# Side-chain swaps in a minibinder against a Rhodobacterales response regulator

The target is a Rhodobacterales response regulator consisting of a CheY-like receiver domain and a winged-helix DNA-binding domain; the sequence may cover just one domain.

Target sequence: MNAASQVLIVDDDQMMLDFTARALLSLGYESATETDAAIALRLLEENLQIRVLVIDLRLKVGSEGAQIARQALAIRPDIRVLLTSGDPAALQFAGRDMPQDVELLPKPYRRHDLAARMSRFIDPDAATIGAGLK

Starting binder sequence: SEEAIKIIERYEKELKRILKKIEKDPSNKELIEEFKKLIKELKDLIEKFKREGLISEDEYRYAKKKPANLIAYFEFLLEEAEEKEN

Computed backbone of the complex, before any changes:
């Protein structure tokens, strides 16, 4: 795990992990990738520099990334979550009961979609003309 | 059915193989057209299997992520290639 990582990406598809990590790096954000939900939760607990969790709604048949997102916020209430899915209806349904710290990001997403979210989550003061700089 | 899932997985594997080739030669129009044809076939097949009851609701929801992931990577590869040419 890179000590400079600000984003943790969780998806069981290695191609998506590679794509999202490369897209984030091109925007200046270092990330860690993981396929296992239990390991991801441990990484969040152990690595306070992680500020954003990007997690897929379906990590395996029958799984729910929404439940993992809730567990992550219980352990680390200071993070923001991007809940992703290739099924917009399922994503909207999962999002109905989620905290405001969770935003929905339908697949396919592009580099620009990530940029907009990261700027608000990690550098909100820069995006809002430094209103949160103290 | 296991046969339906194996067919979906075979399409995914072939599409990923094509994407690796596109990454090495992103101006290859034949590869791009083959990707577009096969991704449409995969999307149609997943919907057909669901309609025919050959995959469960959970299997369908999981399967739908596959074309979304493949398309996202495809578009990323094309975007990277354009940036390198400029």
């Amino acid at each position: 795990m890179n000590a400079a990582s600000q984003v943790l990406i969780v998806d069981d598809d290695q191609m998506m992990l590679d794509f999202t990590a490369r897209a984030l790096l091109s925007l200046g954000y270092e990330s860690a990738t993981e396929t296992d939900a239990a390991i991801a939760l441990r990484l969040l607990e152990e690595n306070l520099q992680i500020r954003v969790l990007v997690i897929d709604l379906r990590l395996k048949v029958g799984s729910e990334g929404a439940q993992i997102a809730r567990q992550a916020l219980a352990i680390r209430p200071d993070i923001r979550v991007l809940l992703t899915s290739g099924d917009p209806a399922a994503l909207q349904f999962a999002g109905r009961d989620m905290p405001q710290d969770v935003e929905l990001l339908p697949k396919p997403y592009r580099r620009h979609d990530l940029a907009a979210r990261m700027s608000r989550f990690i550098d909100p003061d820069a995006a809002t003309i430094g209103a949160g700089l103290k | 059915s296991e046969e339906a899932i194996k067919i979906i997985e075979r399409y995914e594997k072939e599409l990923k193989r094509i994407l690796k080739k596109i990454e090495k030669d992103p101006s290859n129009k034949e590869l791009i057209e083959e990707f577009k044809k096969l991704i449409k076939e995969l999307k149609d097949l997943i919907e057909k299997f669901k309609r025919e009851g050959l995959i469960s609701e959970d299997e369908y929801r999981y399967a739908k992520k596959k074309p979304a992931n493949l398309i996202a990577y495809f578009e990323f590869l094309l975007e990277e290639a354009e940036e390198k040419e400029n």

All structures and effects on binding described here are computed predictions, not laboratory measurements.

## N69→K

Q: Binder N69, on helix 3, hydrogen-bonds to the target's D13 and K107 and rests against M16. What happens with lysine there?

A: Predicted binding is far weaker, and the starting design remains the parent, the best design so far. The variant has no reliable bound structure. Lysine may be too long for this polar site, and target K107 may repel it.

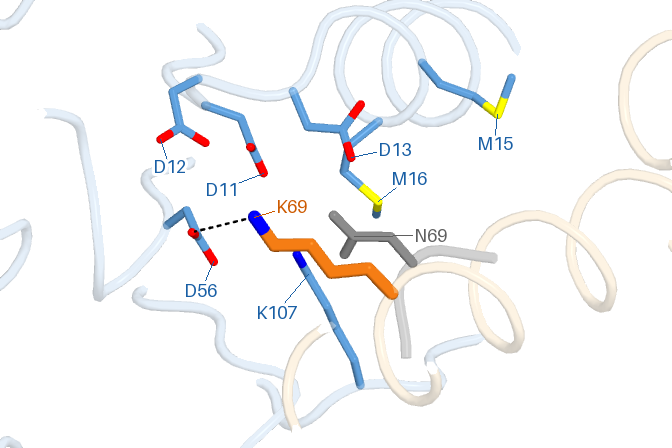
Binder N69→K near target D13, M16 and K107, with the old side chain gray, the new one orange and target residues blue. Each close-up shows one of several predicted models, with close polar atoms joined by dashes; only those that persist from model to model count as bonds in the text.

## D58→L

Q: Binder D58, on helix 3, lies against G62 in a target loop. How does leucine compare?

A: The swap is a predicted loss and is dropped. Leucine finds no lasting contact, so it probably adds hydrophobic surface that the target cannot bury.

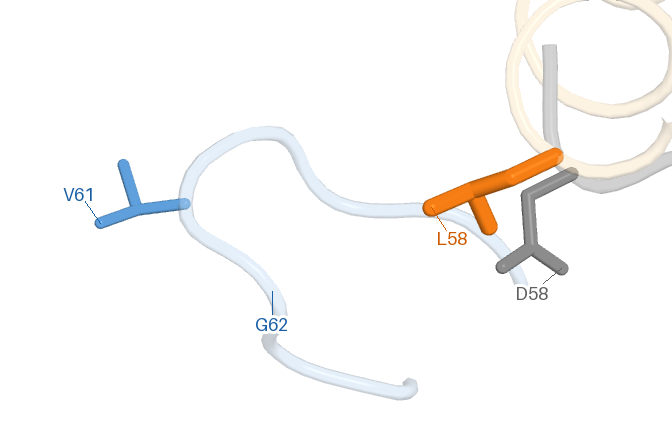
Binder D58→L near target V61 and G62.

## Y62→K, N69→A and E75→D

Q: On helix 3, binder Y62 hydrogen-bonds to target D12, N69 bonds to target D13 and K107, and E75 grazes target R110. What do lysine, alanine and aspartate do in their places?

A: They bring a large predicted loss, and the parent stays. The binder cannot be placed with confidence. Removing hydrogen-bonding groups at 62 and 69 is a plausible cause, though no single swap can be blamed.

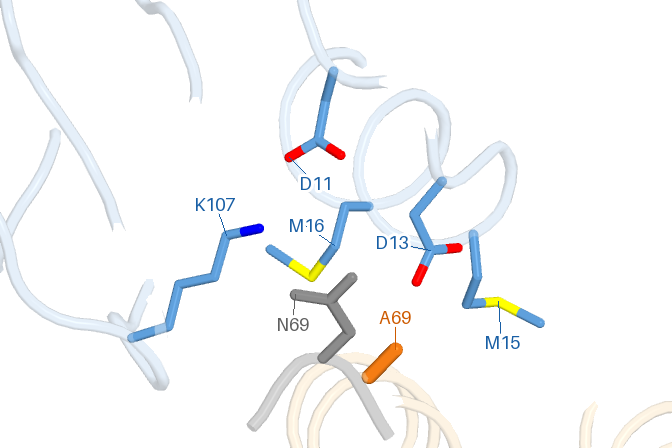
Binder N69→A near target D13, M16 and K107.

## E59→W

Q: Binder E59, on helix 3, only brushes the target's V61. What does tryptophan change?

A: Predicted binding is stronger, and this variant becomes the parent. W59 settles against target V61, whose hydrophobic side chain probably suits a broad ring better than a carboxylate.

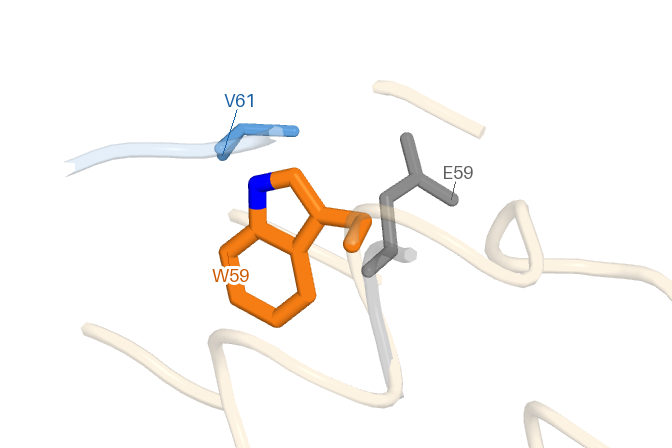
Binder E59→W beside target V61.

## D58→H, N69→S and L77→N

Q: Binder D58 skims target V61 and G62, N69 bonds to target D13 and K107, and L77, further along helix 3, just reaches target R22. How do histidine, serine and asparagine fare?

A: Predicted binding is much weaker, so none is kept. No trustworthy complex emerges. Serine may be too short to replace asparagine's hydrogen bonds, which would fit the other variants at 69, but the accompanying swaps could contribute.

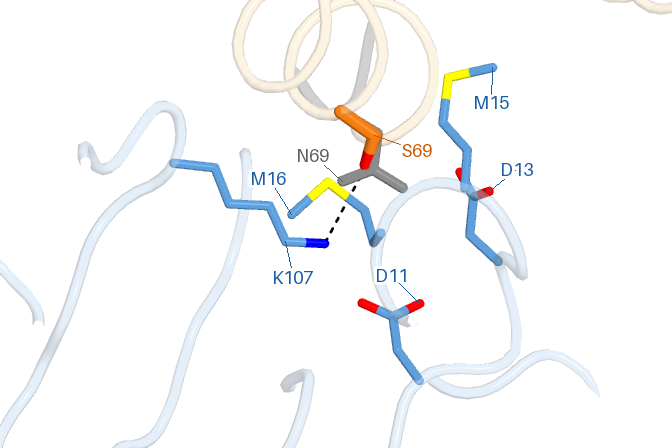
Binder N69→S near target D13, M16 and K107.

## W59→V, Y62→W and Y73→M

Q: Binder W59 and Y62 both touch target V61, with Y62 also bonding to target D12. Binder Y73, on helix 3, lies on target M15 and F19 and hydrogen-bonds to R22. What follows from valine, tryptophan and methionine?

A: Predicted binding is about the same, and the parent stays. V59 loses steady contact, while W62 keeps target V61 but not the D12 bond. M73 covers target M15, M16 and F19. Gains and losses may cancel.

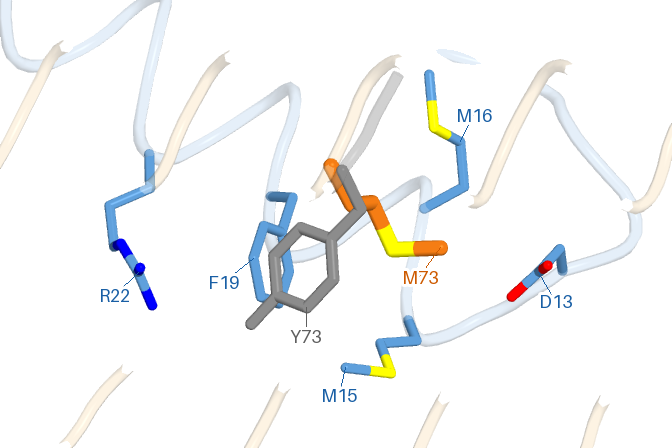
Binder Y73→M near target M15, M16, F19 and R22.

## E23→W, Y73→L and E80→Q

Q: Binder E23 on helix 1 and E80 on helix 3 form salt bridges with target R22, to which binder Y73 hydrogen-bonds. What if 23 becomes tryptophan, 73 leucine and 80 glutamine?

A: The result is a predicted loss, and the swaps are discarded. W23 leans on target F19 and R22, L73 meets target M15, M16 and F19, and Q80 hardly reaches R22. Depriving that arginine of its acidic partners may outweigh the new packing, though the swaps are not tested separately.

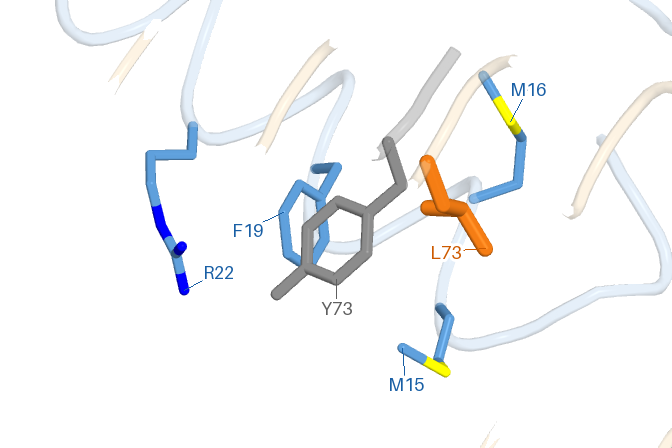
Binder Y73→L near target M15, M16, F19 and R22.

## Y73→I

Q: Binder Y73 touches the target's M15, F19 and R22. What does isoleucine do as the only swap?

A: It gives a predicted gain and joins W59 in the parent. I73 gives up the bond to target R22 but contacts M16 as well as M15 and F19. Nearby contacts shift too, with binder L19 reaching target M15 and binder F76 reaching target Y109 and R110. A compact hydrophobic side chain seems to fit this nonpolar patch better than tyrosine.

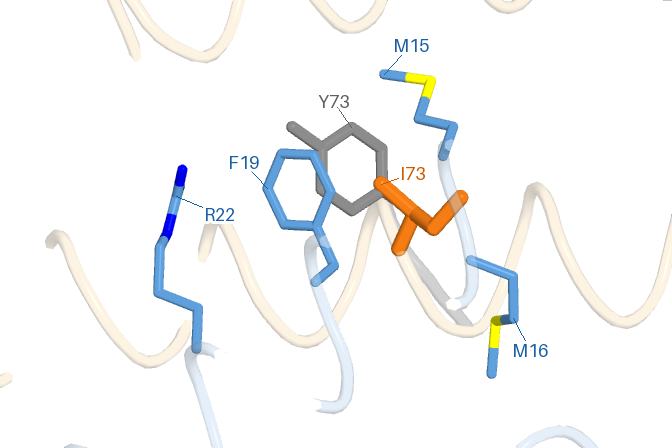
Binder Y73→I near target M15, M16, F19 and R22.

## Y62→R

Q: Binder Y62 hydrogen-bonds to target D12 and lies along target K60 and V61. How does arginine behave there?

A: Predicted binding is far weaker, so tyrosine stays. R62 touches target V61 but forms no salt bridge with D12. Binder W59 and R61 also lose their packing against target V61 and R58, respectively. Since the tryptophan variant holds level without the D12 bond, an aromatic ring against this loop may matter more than the bond itself.

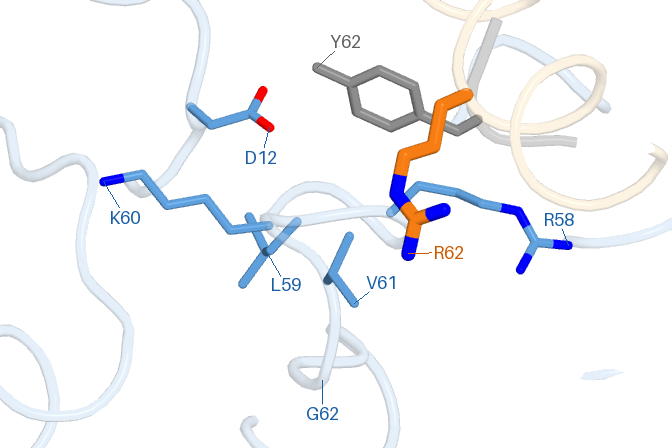
Binder Y62→R near target D12, R58, K60 and V61.

## E23→D, R61→L and A72→Q

Q: Binder E23 pairs with target R22. On helix 3, R61 presses against the like-charged target R58, and A72 touches target M16 and P108. What comes of aspartate, leucine and glutamine?

A: Predicted binding is stronger, and all three swaps enter the parent. D23 keeps the salt bridge and touches target F19. L61 rests on target R58 without the repulsion. Q72 retains alanine's contacts and hydrogen-bonds to the backbone of target Y109. Each could help, but their shares are unknown.

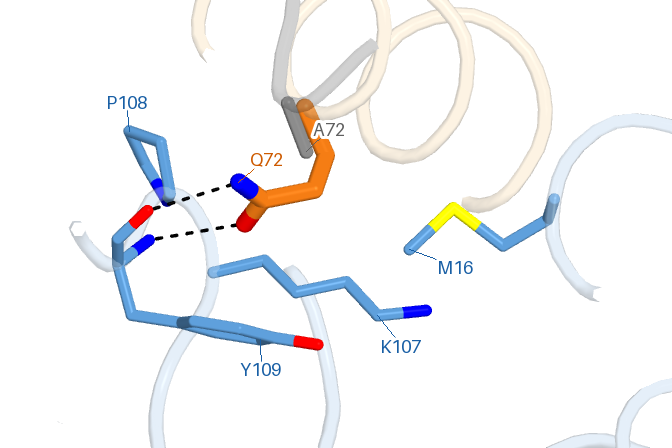
Binder A72→Q near target M16, P108 and Y109.

## I73→R

Q: Binder I73 sits on the target's M15, M16 and F19. What is the effect of arginine?

A: The predicted loss is large, and isoleucine stays. R73 still touches target M15 and F19 but leaves M16, and binder F76 and E79 lose packing and a salt bridge, respectively, with target R111. Placing a charge against a hydrophobic patch is probably costly.

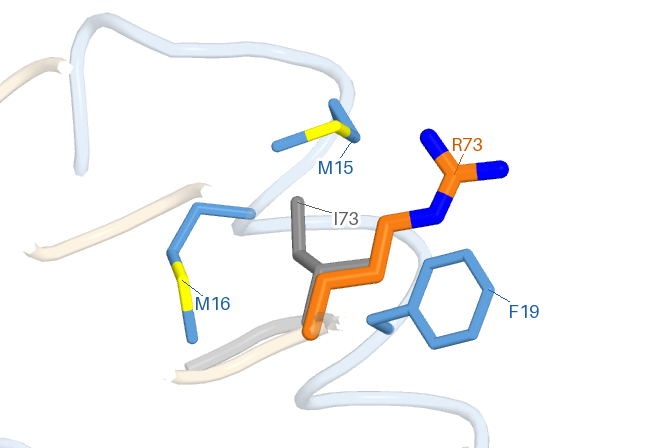
Binder I73→R near target M15, M16 and F19.

## E75→V

Q: Binder E75 makes glancing contact with target P108. What happens with valine?

A: Predicted binding is essentially unchanged, and the parent stays. V75 only skims target P108, Y109 and R110, suggesting that this position is too peripheral to matter much.

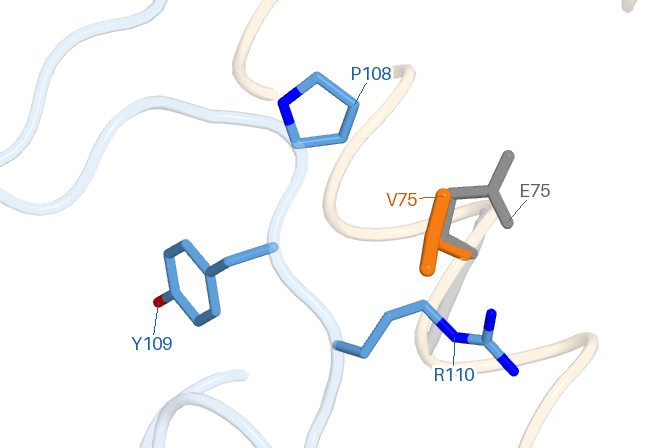
Binder E75→V near target P108, Y109 and R110.

## K64→R

Q: Binder K64, on helix 3, forms a salt bridge with target D87. How does arginine compare?

A: There is no clear predicted gain or loss, so lysine stays. R64 makes the same bridge, and either positive side chain appears to serve.

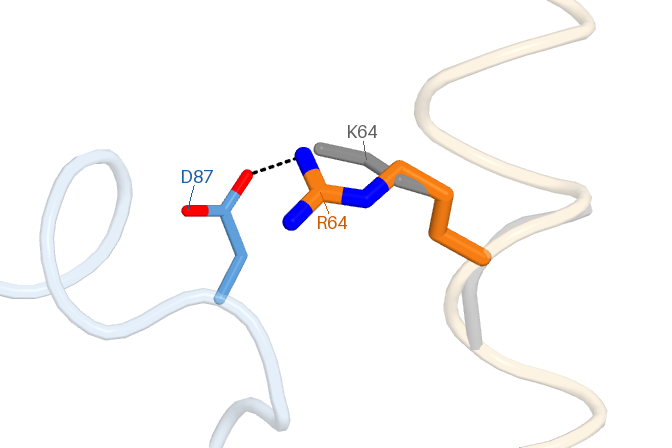
Binder K64→R beside target D87.

## L61→Y, A68→K and I71→E

Q: Along helix 3, binder L61 rests on target R58, A68 brushes target G86, and I71 lies against target P108. What do tyrosine, lysine and glutamate bring?

A: Predicted binding is weaker, and the parent stands. Y61 keeps target R58 and K68 meets target G86, but E71 has no stable partner. Salt bridges from binder K64 to target D87 and binder E79 to target R111 also disappear. Losing hydrophobic contact with the proline is one possible cause among these changes.

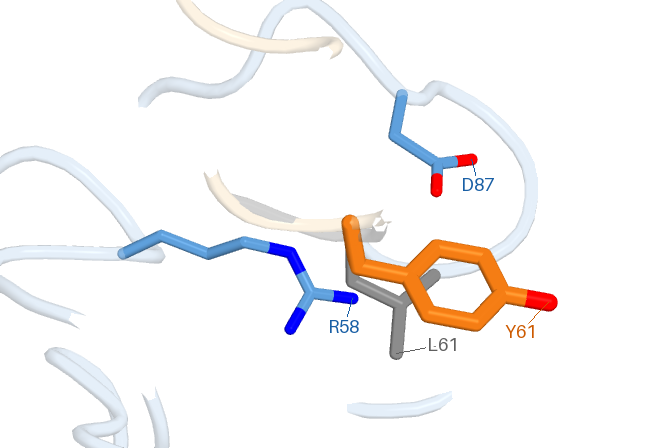
Binder L61→Y with target R58 and D87.

## F76→Y

Q: Binder F76, on helix 3, nestles among target F19, A23, Y109 and R111. What does tyrosine's hydroxyl do?

A: Predicted binding stays level, and phenylalanine is retained. Y76 adds hydrogen bonds to target T20 and Y109, while binder E79 loses its bridge to target R111. The new bonds may only repay the cost of taking the hydroxyl out of water.

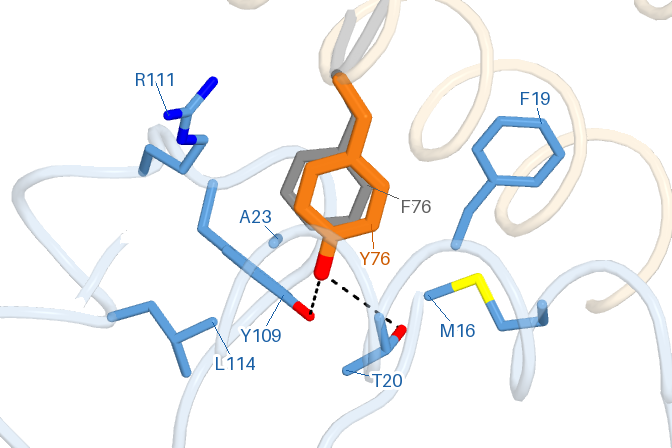
Binder F76→Y among target F19, T20, A23, Y109 and R111.

## L19→M, I73→M and E83→R

Q: Binder L19, on helix 1, touches target M15, and I73 covers target M15, M16 and F19. Binder E83, late in helix 3, pairs with target R111. What about methionine at 19 and 73 and arginine at 83?

A: Predicted binding hardly moves, and the parent stays. Both methionines preserve the earlier contacts. R83 lies against the like-charged target R111, which loses its salt bridges to binder positions 79 and 83. The contacts do not explain why this costs so little.

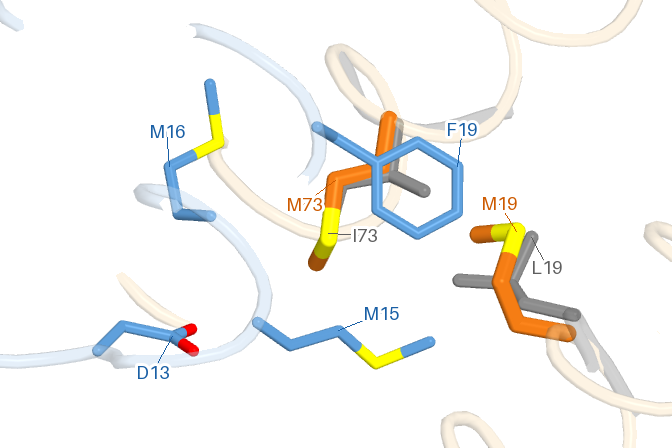
Binder I73→M and L19→M near target M15, M16 and F19.

## The resulting design

The best design overall carries E23→D, E59→W, R61→L, A72→Q and Y73→I, and its predicted binding is far stronger than the starting design's.

Final binder sequence: SEEAIKIIERYEKELKRILKKIDKDPSNKELIEEFKKLIKELKDLIEKFKREGLISEDWYLYAKKKPANLIQIFEFLLEEAEEKEN

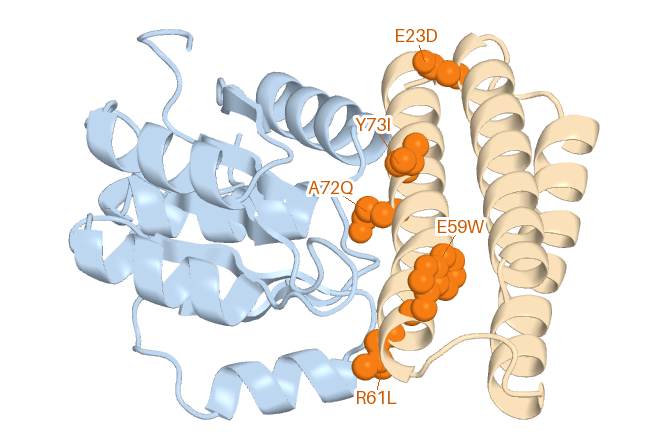
The final complex, with the target pale blue, the binder pale orange and side chains that differ from the start as orange spheres.

## What this target wants from a binder

The predictions favor an interface carried mainly by binder helix 3. At its polar center, binder N69 bonds to target D13 and K107, and every variant replacing it shows a large predicted loss. Binder K65 pairs with target D11, D12 and D56, although no swap tests it.

Against the target loop around V61, the predictions favor aromatic rings at binder 59 and 62. Over target M15, M16 and F19, they favor a nonpolar side chain such as isoleucine at 73, with phenylalanine or tyrosine nearby at 76. Lysine and arginine serve equally at 64, opposite target D87.

Support is less direct, coming only from combined swaps, for leucine at 61, a hydrophobic residue at 71, glutamine at 72, and acids at 23 and 80 facing target R22.

The predictions argue against arginine at 62 or 73, lysine at 69 and leucine at 58. They also suggest that extra hydrogen bonds are no guarantee of a gain: matching the shape and polarity of the local target surface appears to count for more.